The target was a DUF493 domain-containing protein from a Bacteroidota bacterium, or possibly one domain of it: MEKPGGNGEEKTCNLFNRQSVNYPVKFDLKAIIETSIKEEESIKNIEKILKKLKVPYENFRMKHSSGGKYISYTVSVDIDSKKQLEDVYTELKKIPGLKFAL

The starting binder was a nanobody: QVKLEESGGGSVQTGGSLRLTCAASGRTSSISGMGWFRQAPGKEREFVSGIIWSDGSTGYADSVKGRFTISRDNAKNTVDLQMNSLKPEDTAIYYCAAQTKLLLPMFDRNMDYWGQGTQVTVSS

Here is the predicted structure of the unmutated complex.
Amino acid sequence: MEKPGGNGEEKTCNLFNRQSVNYPVKFDLKAIIETSIKEEESIKNIEKILKKLKVPYENFRMKHSSGGKYISYTVSVDIDSKKQLEDVYTELKKIPGLKFAL
Amino acid sequence: QVKLEESGGGSVQTGGSLRLTCAASGRTSSISGMGWFRQAPGKEREFVSGIIWSDGSTGYADSVKGRFTISRDNAKNTVDLQMNSLKPEDTAIYYCAAQTKLLLPMFDRNMDYWGQGTQVTVSS
């Protein structure tokens, strides 16, 4: 996540660390969706957004939460501009059962 | 469904301090995160600071780290921005914003509710 700059012991990952970023950027987009929404539906919805907005992506994977309430979907994306990322998040916001995206 | 009202803006000299407060009312149980944004004349509105409702994690724009502190009060449904060591480049209209789904980065298009803004002016 963050490049080590020196002698670092345990560092917590800051959820705001992508808040200021230079474009273009490659990163792992993560979406947390309720388990009540079928996996195939969530995958289809995320891929539809990325394809519509012409965002190259690869390495789509998922992980169930330890409590069973959520599924974490992760996909590596290439984002060309702030506007493109804003458009992606505007569409992700509409996905049924979405709780969290970063 | 959520109403946000900022207060605490004003004029100060370089090196001074101000404390902004954002009061939330309405369906405040739906809030997942809140942030402060600012817009200087002729510039795009930019993220200043944010706070995640569930765990209290905070984040700051690089330009304000070490000078600004965001905090919340669950009982009062308020979020404050303590601004210290103010500089002329901090002059802007400051906006409080809230989102019901937690989306990071916090872009202004990702926020669902906005206050009307409060002016902060820092003179040399």

The site included helical target residues around Phe16 to Gln19 and Lys82 to Lys93, with strand residues Lys99 to Leu102 and neighbouring loops. Nanobody residues are numbered sequentially, rather than by an antibody scheme. All structures and binding outcomes here were computed, and none was measured.

At the start, binder Phe47 (framework), Ile52 (CDR2) and Met106 (CDR3) gathered around target Phe16. Other CDR3 residues met the Lys82 to Lys93 stretch. Each mutant was compared with the parent sequence, meaning the best design up to that point.

## Mutant 1: Gly59 to Tyr, Met106 to Asn

With Gly59 to Tyr and Met106 to Asn, predicted affinity decreased sharply. In the parent sequence, binder Gly59 in CDR2 grazed target Phe16, while binder Met106 lay against that ring and hydrogen-bonded through its backbone to target Gln19. The mutant could not be placed reliably. Crowding at 59 or lost hydrophobic contact at 106 could have been responsible.

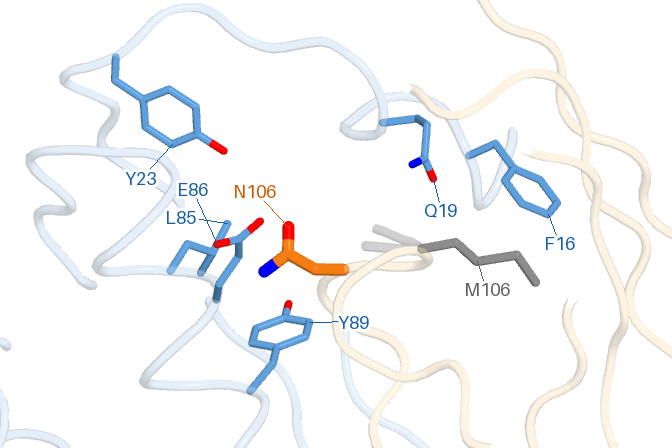
Met106 to Asn laid onto the parent's pose near target Phe16, Gln19 and Tyr89, with the old side chain gray, the new one orange and target residues blue. Each close-up shows one of several predicted models, with close polar atoms joined by dashes; the discussion ignores those that don't recur across predictions.

## Mutant 2: Arg109 to Leu

Arg109 to Leu, in CDR3, came out far behind in the prediction. Although close to the like-charged target Lys83, the arginine had formed salt bridges with target Glu86 and Asp87 and a hydrogen bond to Thr90. Leucine's side chain can do neither, which probably explains why no dependable pose emerged.

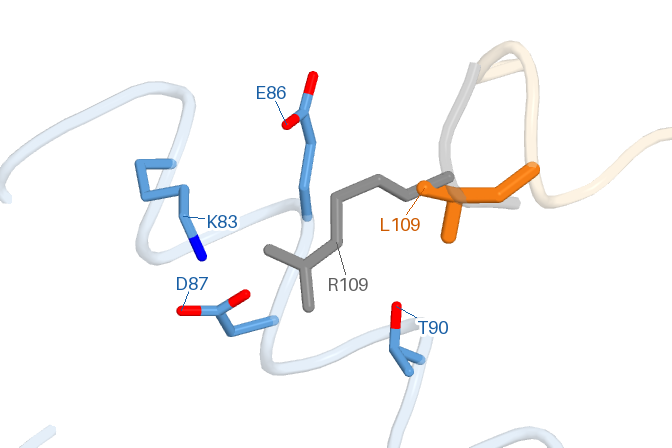
Arg109 to Leu beside target Lys83, Glu86, Asp87 and Thr90.

## Mutant 3: Asn110 to Tyr

Asn110 to Tyr caused a large decrease in predicted affinity. This CDR3 asparagine had only brushed target Tyr89 and Lys93, and the mutant's placement was uncertain. Such light contacts explained little, though an aromatic ring may have needed more room than was available.

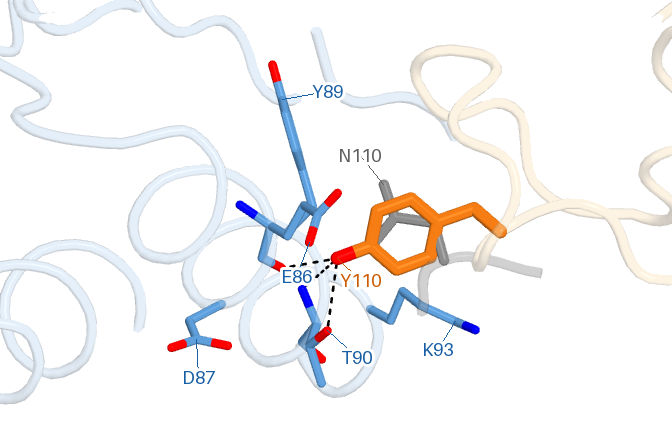
Asn110 to Tyr near target Tyr89, Thr90 and Lys93.

## Mutant 4: Pro105 to Ile

Pro105 to Ile also fell far behind in the prediction. The proline had rested against target Arg18 and Tyr89, whereas the mutant had no credible bound arrangement. Isoleucine is hydrophobic too, so the loss may have reflected proline's compact shape or its restraint of the CDR3 backbone.

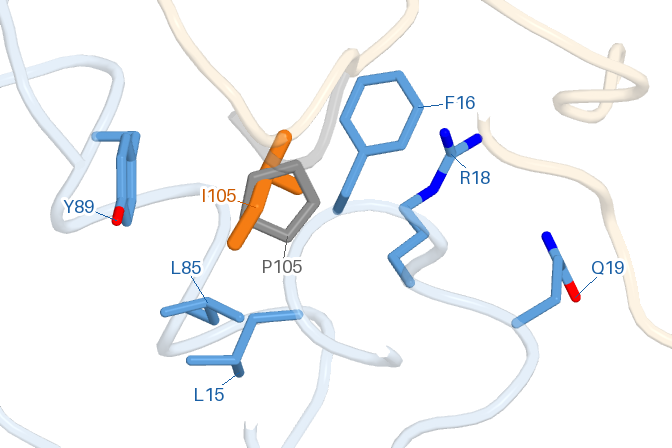
Pro105 to Ile near target Leu15, Arg18 and Tyr89.

## Mutant 5: Gly59 to Asp

Predicted affinity decreased with Gly59 to Asp. Where glycine had skimmed target Phe16, aspartate pressed against both Phe16 and Asn14. The added contact brought no benefit, perhaps because this spot had little room for a side chain and an aromatic face is a poor partner for a carboxylate.

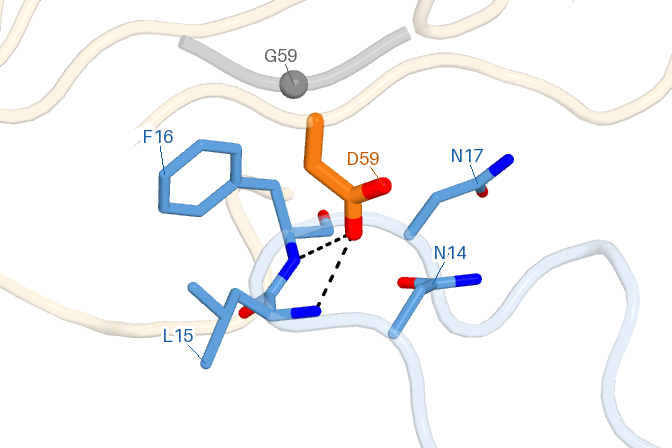
Gly59 to Asp beside target Asn14 and Phe16.

## Mutant 6: Ile52 to Met

Ile52 to Met came out behind in the prediction. Both side chains contacted target Leu15 and Phe16, and binder Arg109 even gained a backbone hydrogen bond to target Lys93. The contacts did not explain the result; the stiffer, branched isoleucine may simply have fitted better.

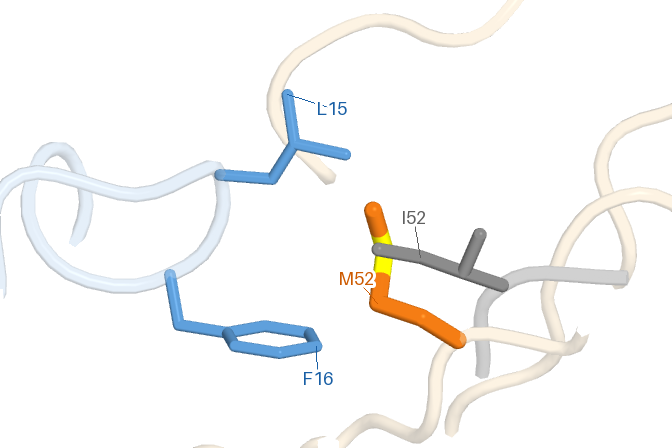
Ile52 to Met against target Leu15 and Phe16.

## Mutant 7: Met106 to Phe, Arg109 to Ala

Combining Met106 to Phe with Arg109 to Ala lowered predicted affinity greatly. Binder Phe106 preserved methionine's contacts with target Phe16 and Gln19. Binder Ala109 gave up the bonds to target Glu86, Asp87 and Thr90, making a backbone hydrogen bond to Lys93 instead. The pose shifted, and binder Pro105 reached target Leu85. Losing arginine was a plausible cause, given mutant 2, but neither edit was tested alone.

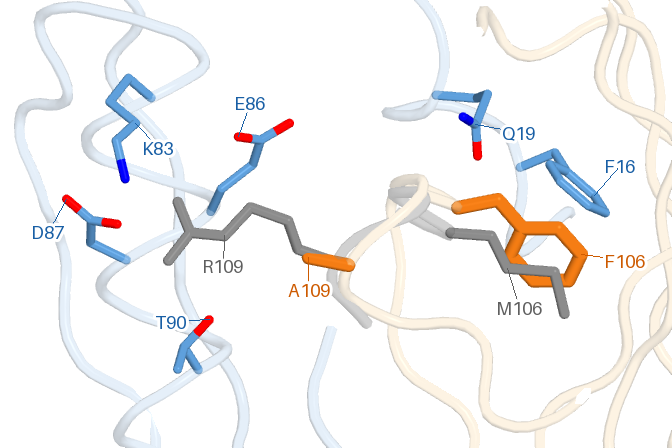
Met106 to Phe and Arg109 to Ala with target Phe16, Gln19, Glu86, Asp87 and Thr90.

## Mutant 8: Gly59 to Arg

Gly59 to Arg left the mutant far behind in the prediction. Glycine's light touch on target Phe16 gave way to a complex that could not be modelled with confidence. Since both charges had now fared poorly here, limited space seemed a likelier reason than the sign of the charge.

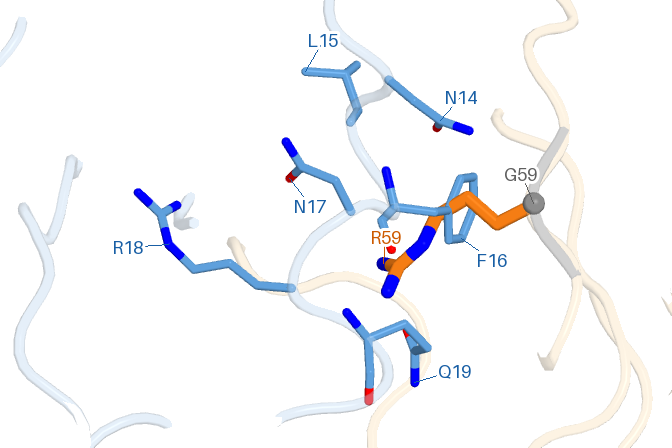
Gly59 to Arg laid onto the parent's pose near target Asn14, Phe16 and Gln19.

## Mutant 9: Met111 to Tyr

Met111 to Tyr brought a steep decrease in predicted affinity. The CDR3 methionine had made no lasting target contact, and tyrosine only just reached target Lys93. Binder Tyr60, Leu102 and Leu104 gained contacts with target Gln19, Leu15 and Arg18, respectively, but binder Ile52 lost target Leu15 and binder Pro105 lost target Tyr89. The edit seemed to act indirectly, by rearranging the loops.

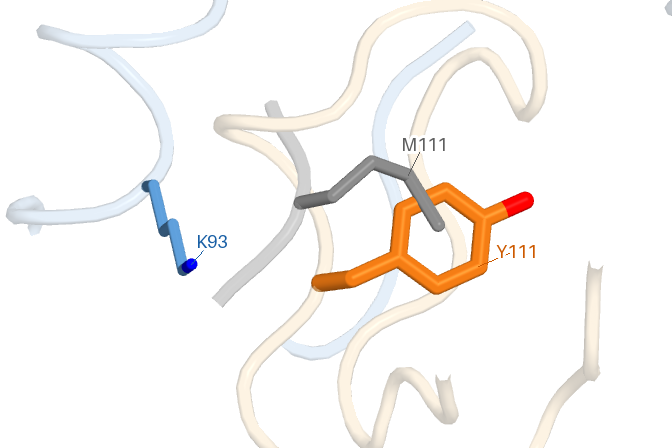
Met111 to Tyr near target Lys93.

## Mutant 10: Asp55 to Gln, Gly59 to His

Asp55 to Gln together with Gly59 to His came out far behind in the prediction. Neither residue at CDR2 position 55 held a target contact. Histidine leaned on target Phe16 more fully than glycine had, while binder Ile52 lost target Leu15. This fitted crowding at 59, although the edits' effects could not be separated.

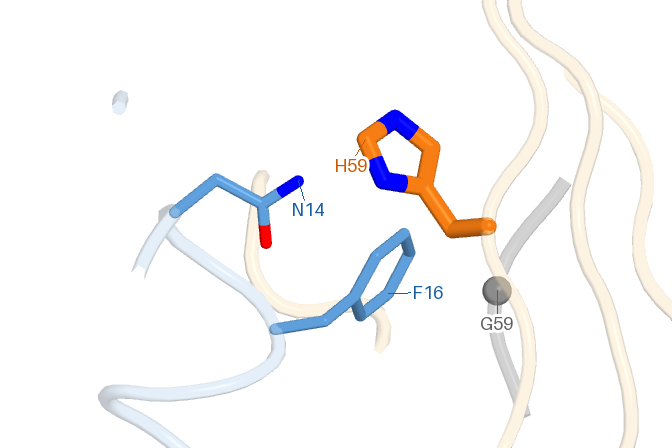
Gly59 to His beside target Asn14 and Phe16.

## Mutant 11: Phe107 to Gly

Predicted affinity dropped heavily with Phe107 to Gly. The CDR3 ring had lain against target Lys82, Leu85 and Glu86; even charged residues offer nonpolar surface along their carbon chains. Glycine removed that ring and probably loosened the loop, and no reliable pose remained.

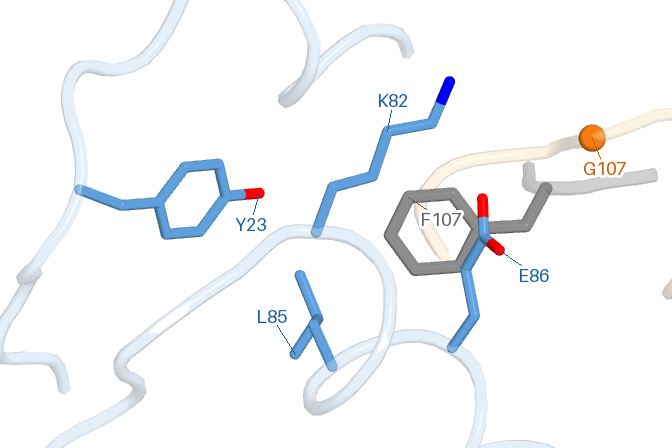
Phe107 to Gly near target Tyr23, Lys82, Leu85 and Glu86.

## Mutant 12: Gly59 to Ala, Leu104 to Trp

The pair Gly59 to Ala and Leu104 to Trp finished far behind in the prediction. Binder Gly59 had been in marginal contact with target Phe16, and binder Leu104 with target Leu15, Tyr89 and Ala101. The mutant's position on the target was unresolved. Both edits added bulk, and either could have disturbed the fit.

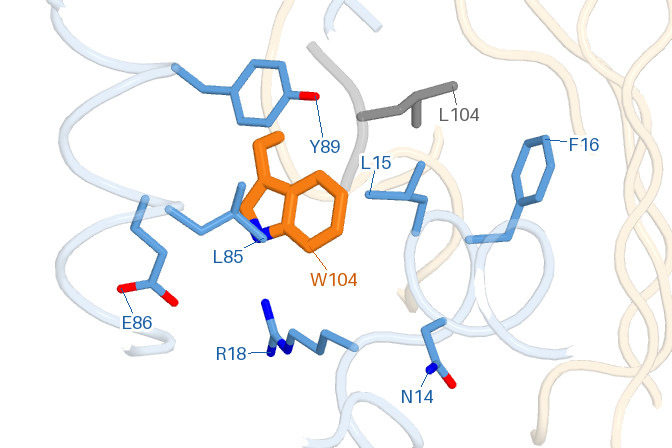
Leu104 to Trp near target Leu15, Phe16 and Tyr89.

## Mutant 13: Asp55 to Gly

With Asp55 to Gly, predicted affinity increased. Neither residue made a persistent target contact, but in CDR3, binder Leu103 gained contact with target Tyr89 and binder Pro105 with target Leu85. The effect appeared indirect, perhaps through greater backbone freedom in CDR2. This mutant became the parent sequence.

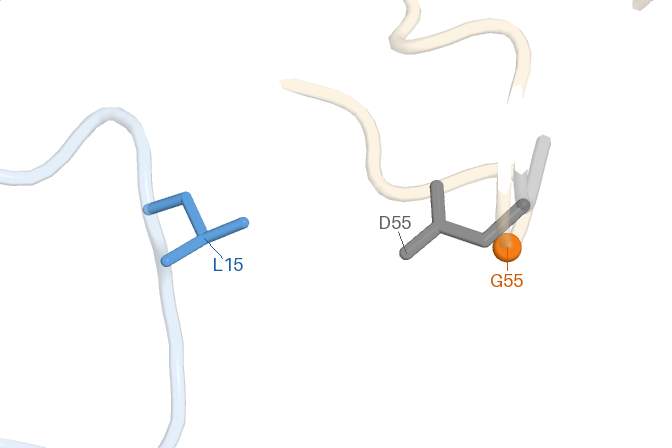
Asp55 to Gly with target Leu15.

## Mutant 14: Leu102 to Glu

Leu102 to Glu, in CDR3, came out behind the new parent sequence in the prediction. The leucine had contacted target Phe100 and made backbone-to-backbone hydrogen bonds with target Lys99 and Ala101. Glutamate instead lay against target Lys93 and Lys99, without a salt bridge. As the pose shifted, binder Leu103 took over the contacts with target Lys99 and Phe100 but left Tyr89, and binder Lys101 lost its hydrogen bond to the target Lys93 backbone. Position 102 seemed to prefer a nonpolar side chain.

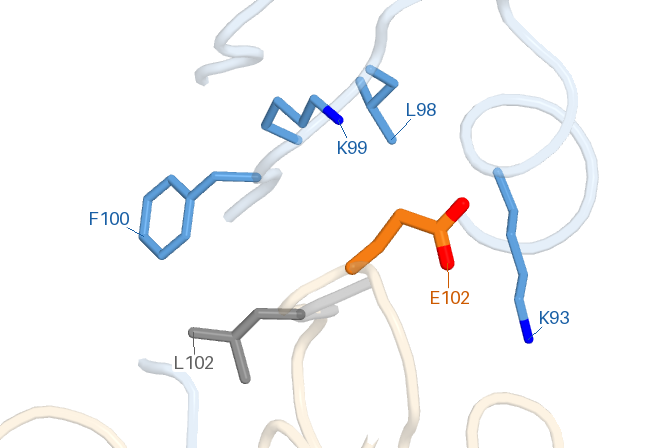
Leu102 to Glu among target Lys93, Leu98, Lys99 and Phe100.

## Mutant 15: Leu102 to Ile, Asp108 to Glu

Leu102 to Ile with Asp108 to Glu came out ahead in the prediction. The pose moved again, and binder Ile102 left the target strand for Lys93 and Leu98. Binder Leu103 traded target Tyr89 and Lys93 for Leu15, Phe100 and backbone pairing with Lys99. Position 108 had no stable target contact before or after. The shift resembled mutant 14's, now with a hydrophobic residue at 102, but neither edit could be credited alone. Both joined Gly55 in the parent sequence.

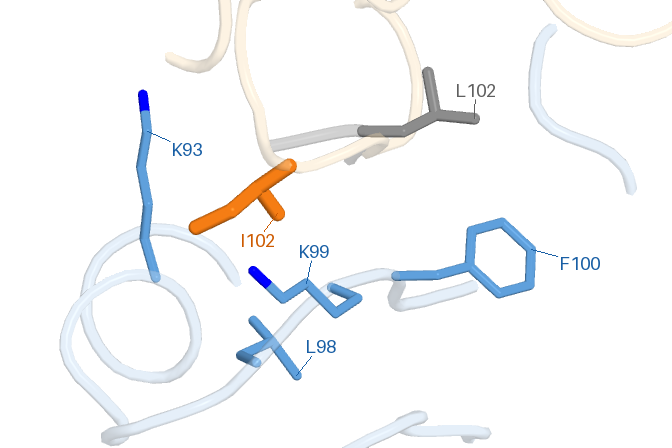
Leu102 to Ile among target Lys93, Leu98, Lys99 and Phe100.

## Mutant 16: Gly50 to Met, Ile102 to Gln

Gly50 to Met and Ile102 to Gln together decreased predicted affinity. In CDR2, methionine made fuller contact with target Phe16 than glycine had. Glutamine replaced isoleucine's nonpolar contacts with hydrogen bonds to target Lys93 and Leu98, and also touched Lys99. The pose shifted, with binder Ile52 and Leu103 losing target Leu15 and binder Leu104 losing target Ala101. The new bonds apparently did not repay the lost packing, whichever edit caused it.

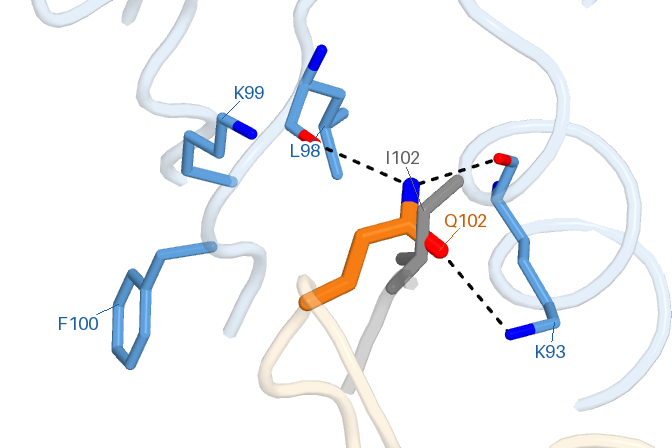
Ile102 to Gln among target Lys93, Leu98, Lys99 and Phe100.

## Mutant 17: Leu104 to Glu

Leu104 to Glu came out far behind in the prediction. In this parent sequence, the leucine sat against target Lys93 and Ala101, whereas the mutant yielded no trustworthy pose. Despite the nearby lysine, burying a charge in place of a hydrophobic side chain was probably costly.

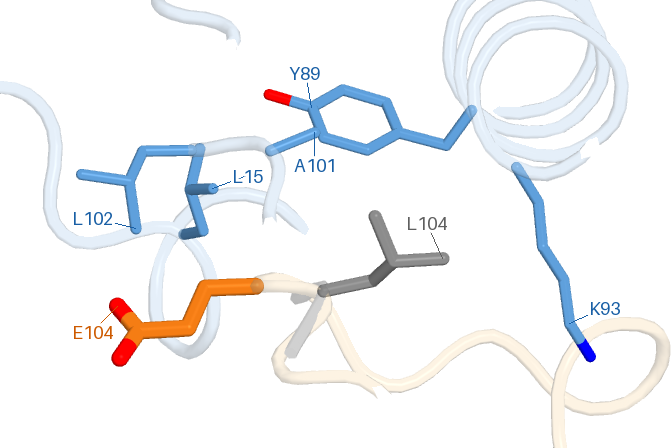
Leu104 to Glu near target Leu15, Tyr89, Lys93 and Ala101.

## The final design and its target

The best design was mutant 15, carrying Asp55 to Gly, Leu102 to Ile and Asp108 to Glu. Its interface was modelled confidently, and it came out far ahead of the start in the prediction.

Its sequence was: QVKLEESGGGSVQTGGSLRLTCAASGRTSSISGMGWFRQAPGKEREFVSGIIWSGGSTGYADSVKGRFTISRDNAKNTVDLQMNSLKPEDTAIYYCAAQTKILLPMFERNMDYWGQGTQVTVSS

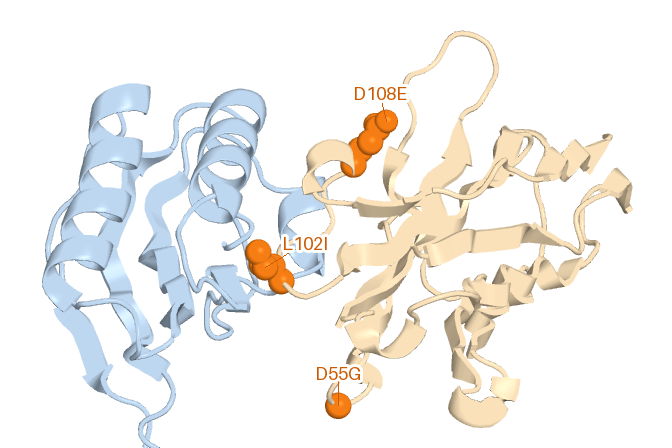
The final complex, with the target pale blue, the binder pale orange and side chains that differ from the start shown as orange spheres.

The predictions favored a largely hydrophobic CDR3 stretch. Binder Ile102 met target Lys93 and Leu98, Leu103 paired its backbone with the target strand at Lys99 and Ala101, and Leu104 covered target Lys93 and Ala101. Binder Pro105 and Phe107 supplied a rigid ring and an aromatic one against target Arg18, Tyr89 and their neighbours. Target Phe16 was surrounded by nonpolar binder Phe47, Ile52 and Met106, though those at 47 and 106 were never edited alone.

The predictions also favored complementary charges, with binder Arg109 facing target Glu86 and Asp87. Binder Asp112 bridged to target Lys93, but its importance went untested. In CDR2, glycine was preferred at 55 and 59. The edits to avoid were those adding side chains at 59, tyrosine at 110 or 111, or acidic residues at 102 or 104, and those replacing Ile52, Pro105, Phe107 or Arg109.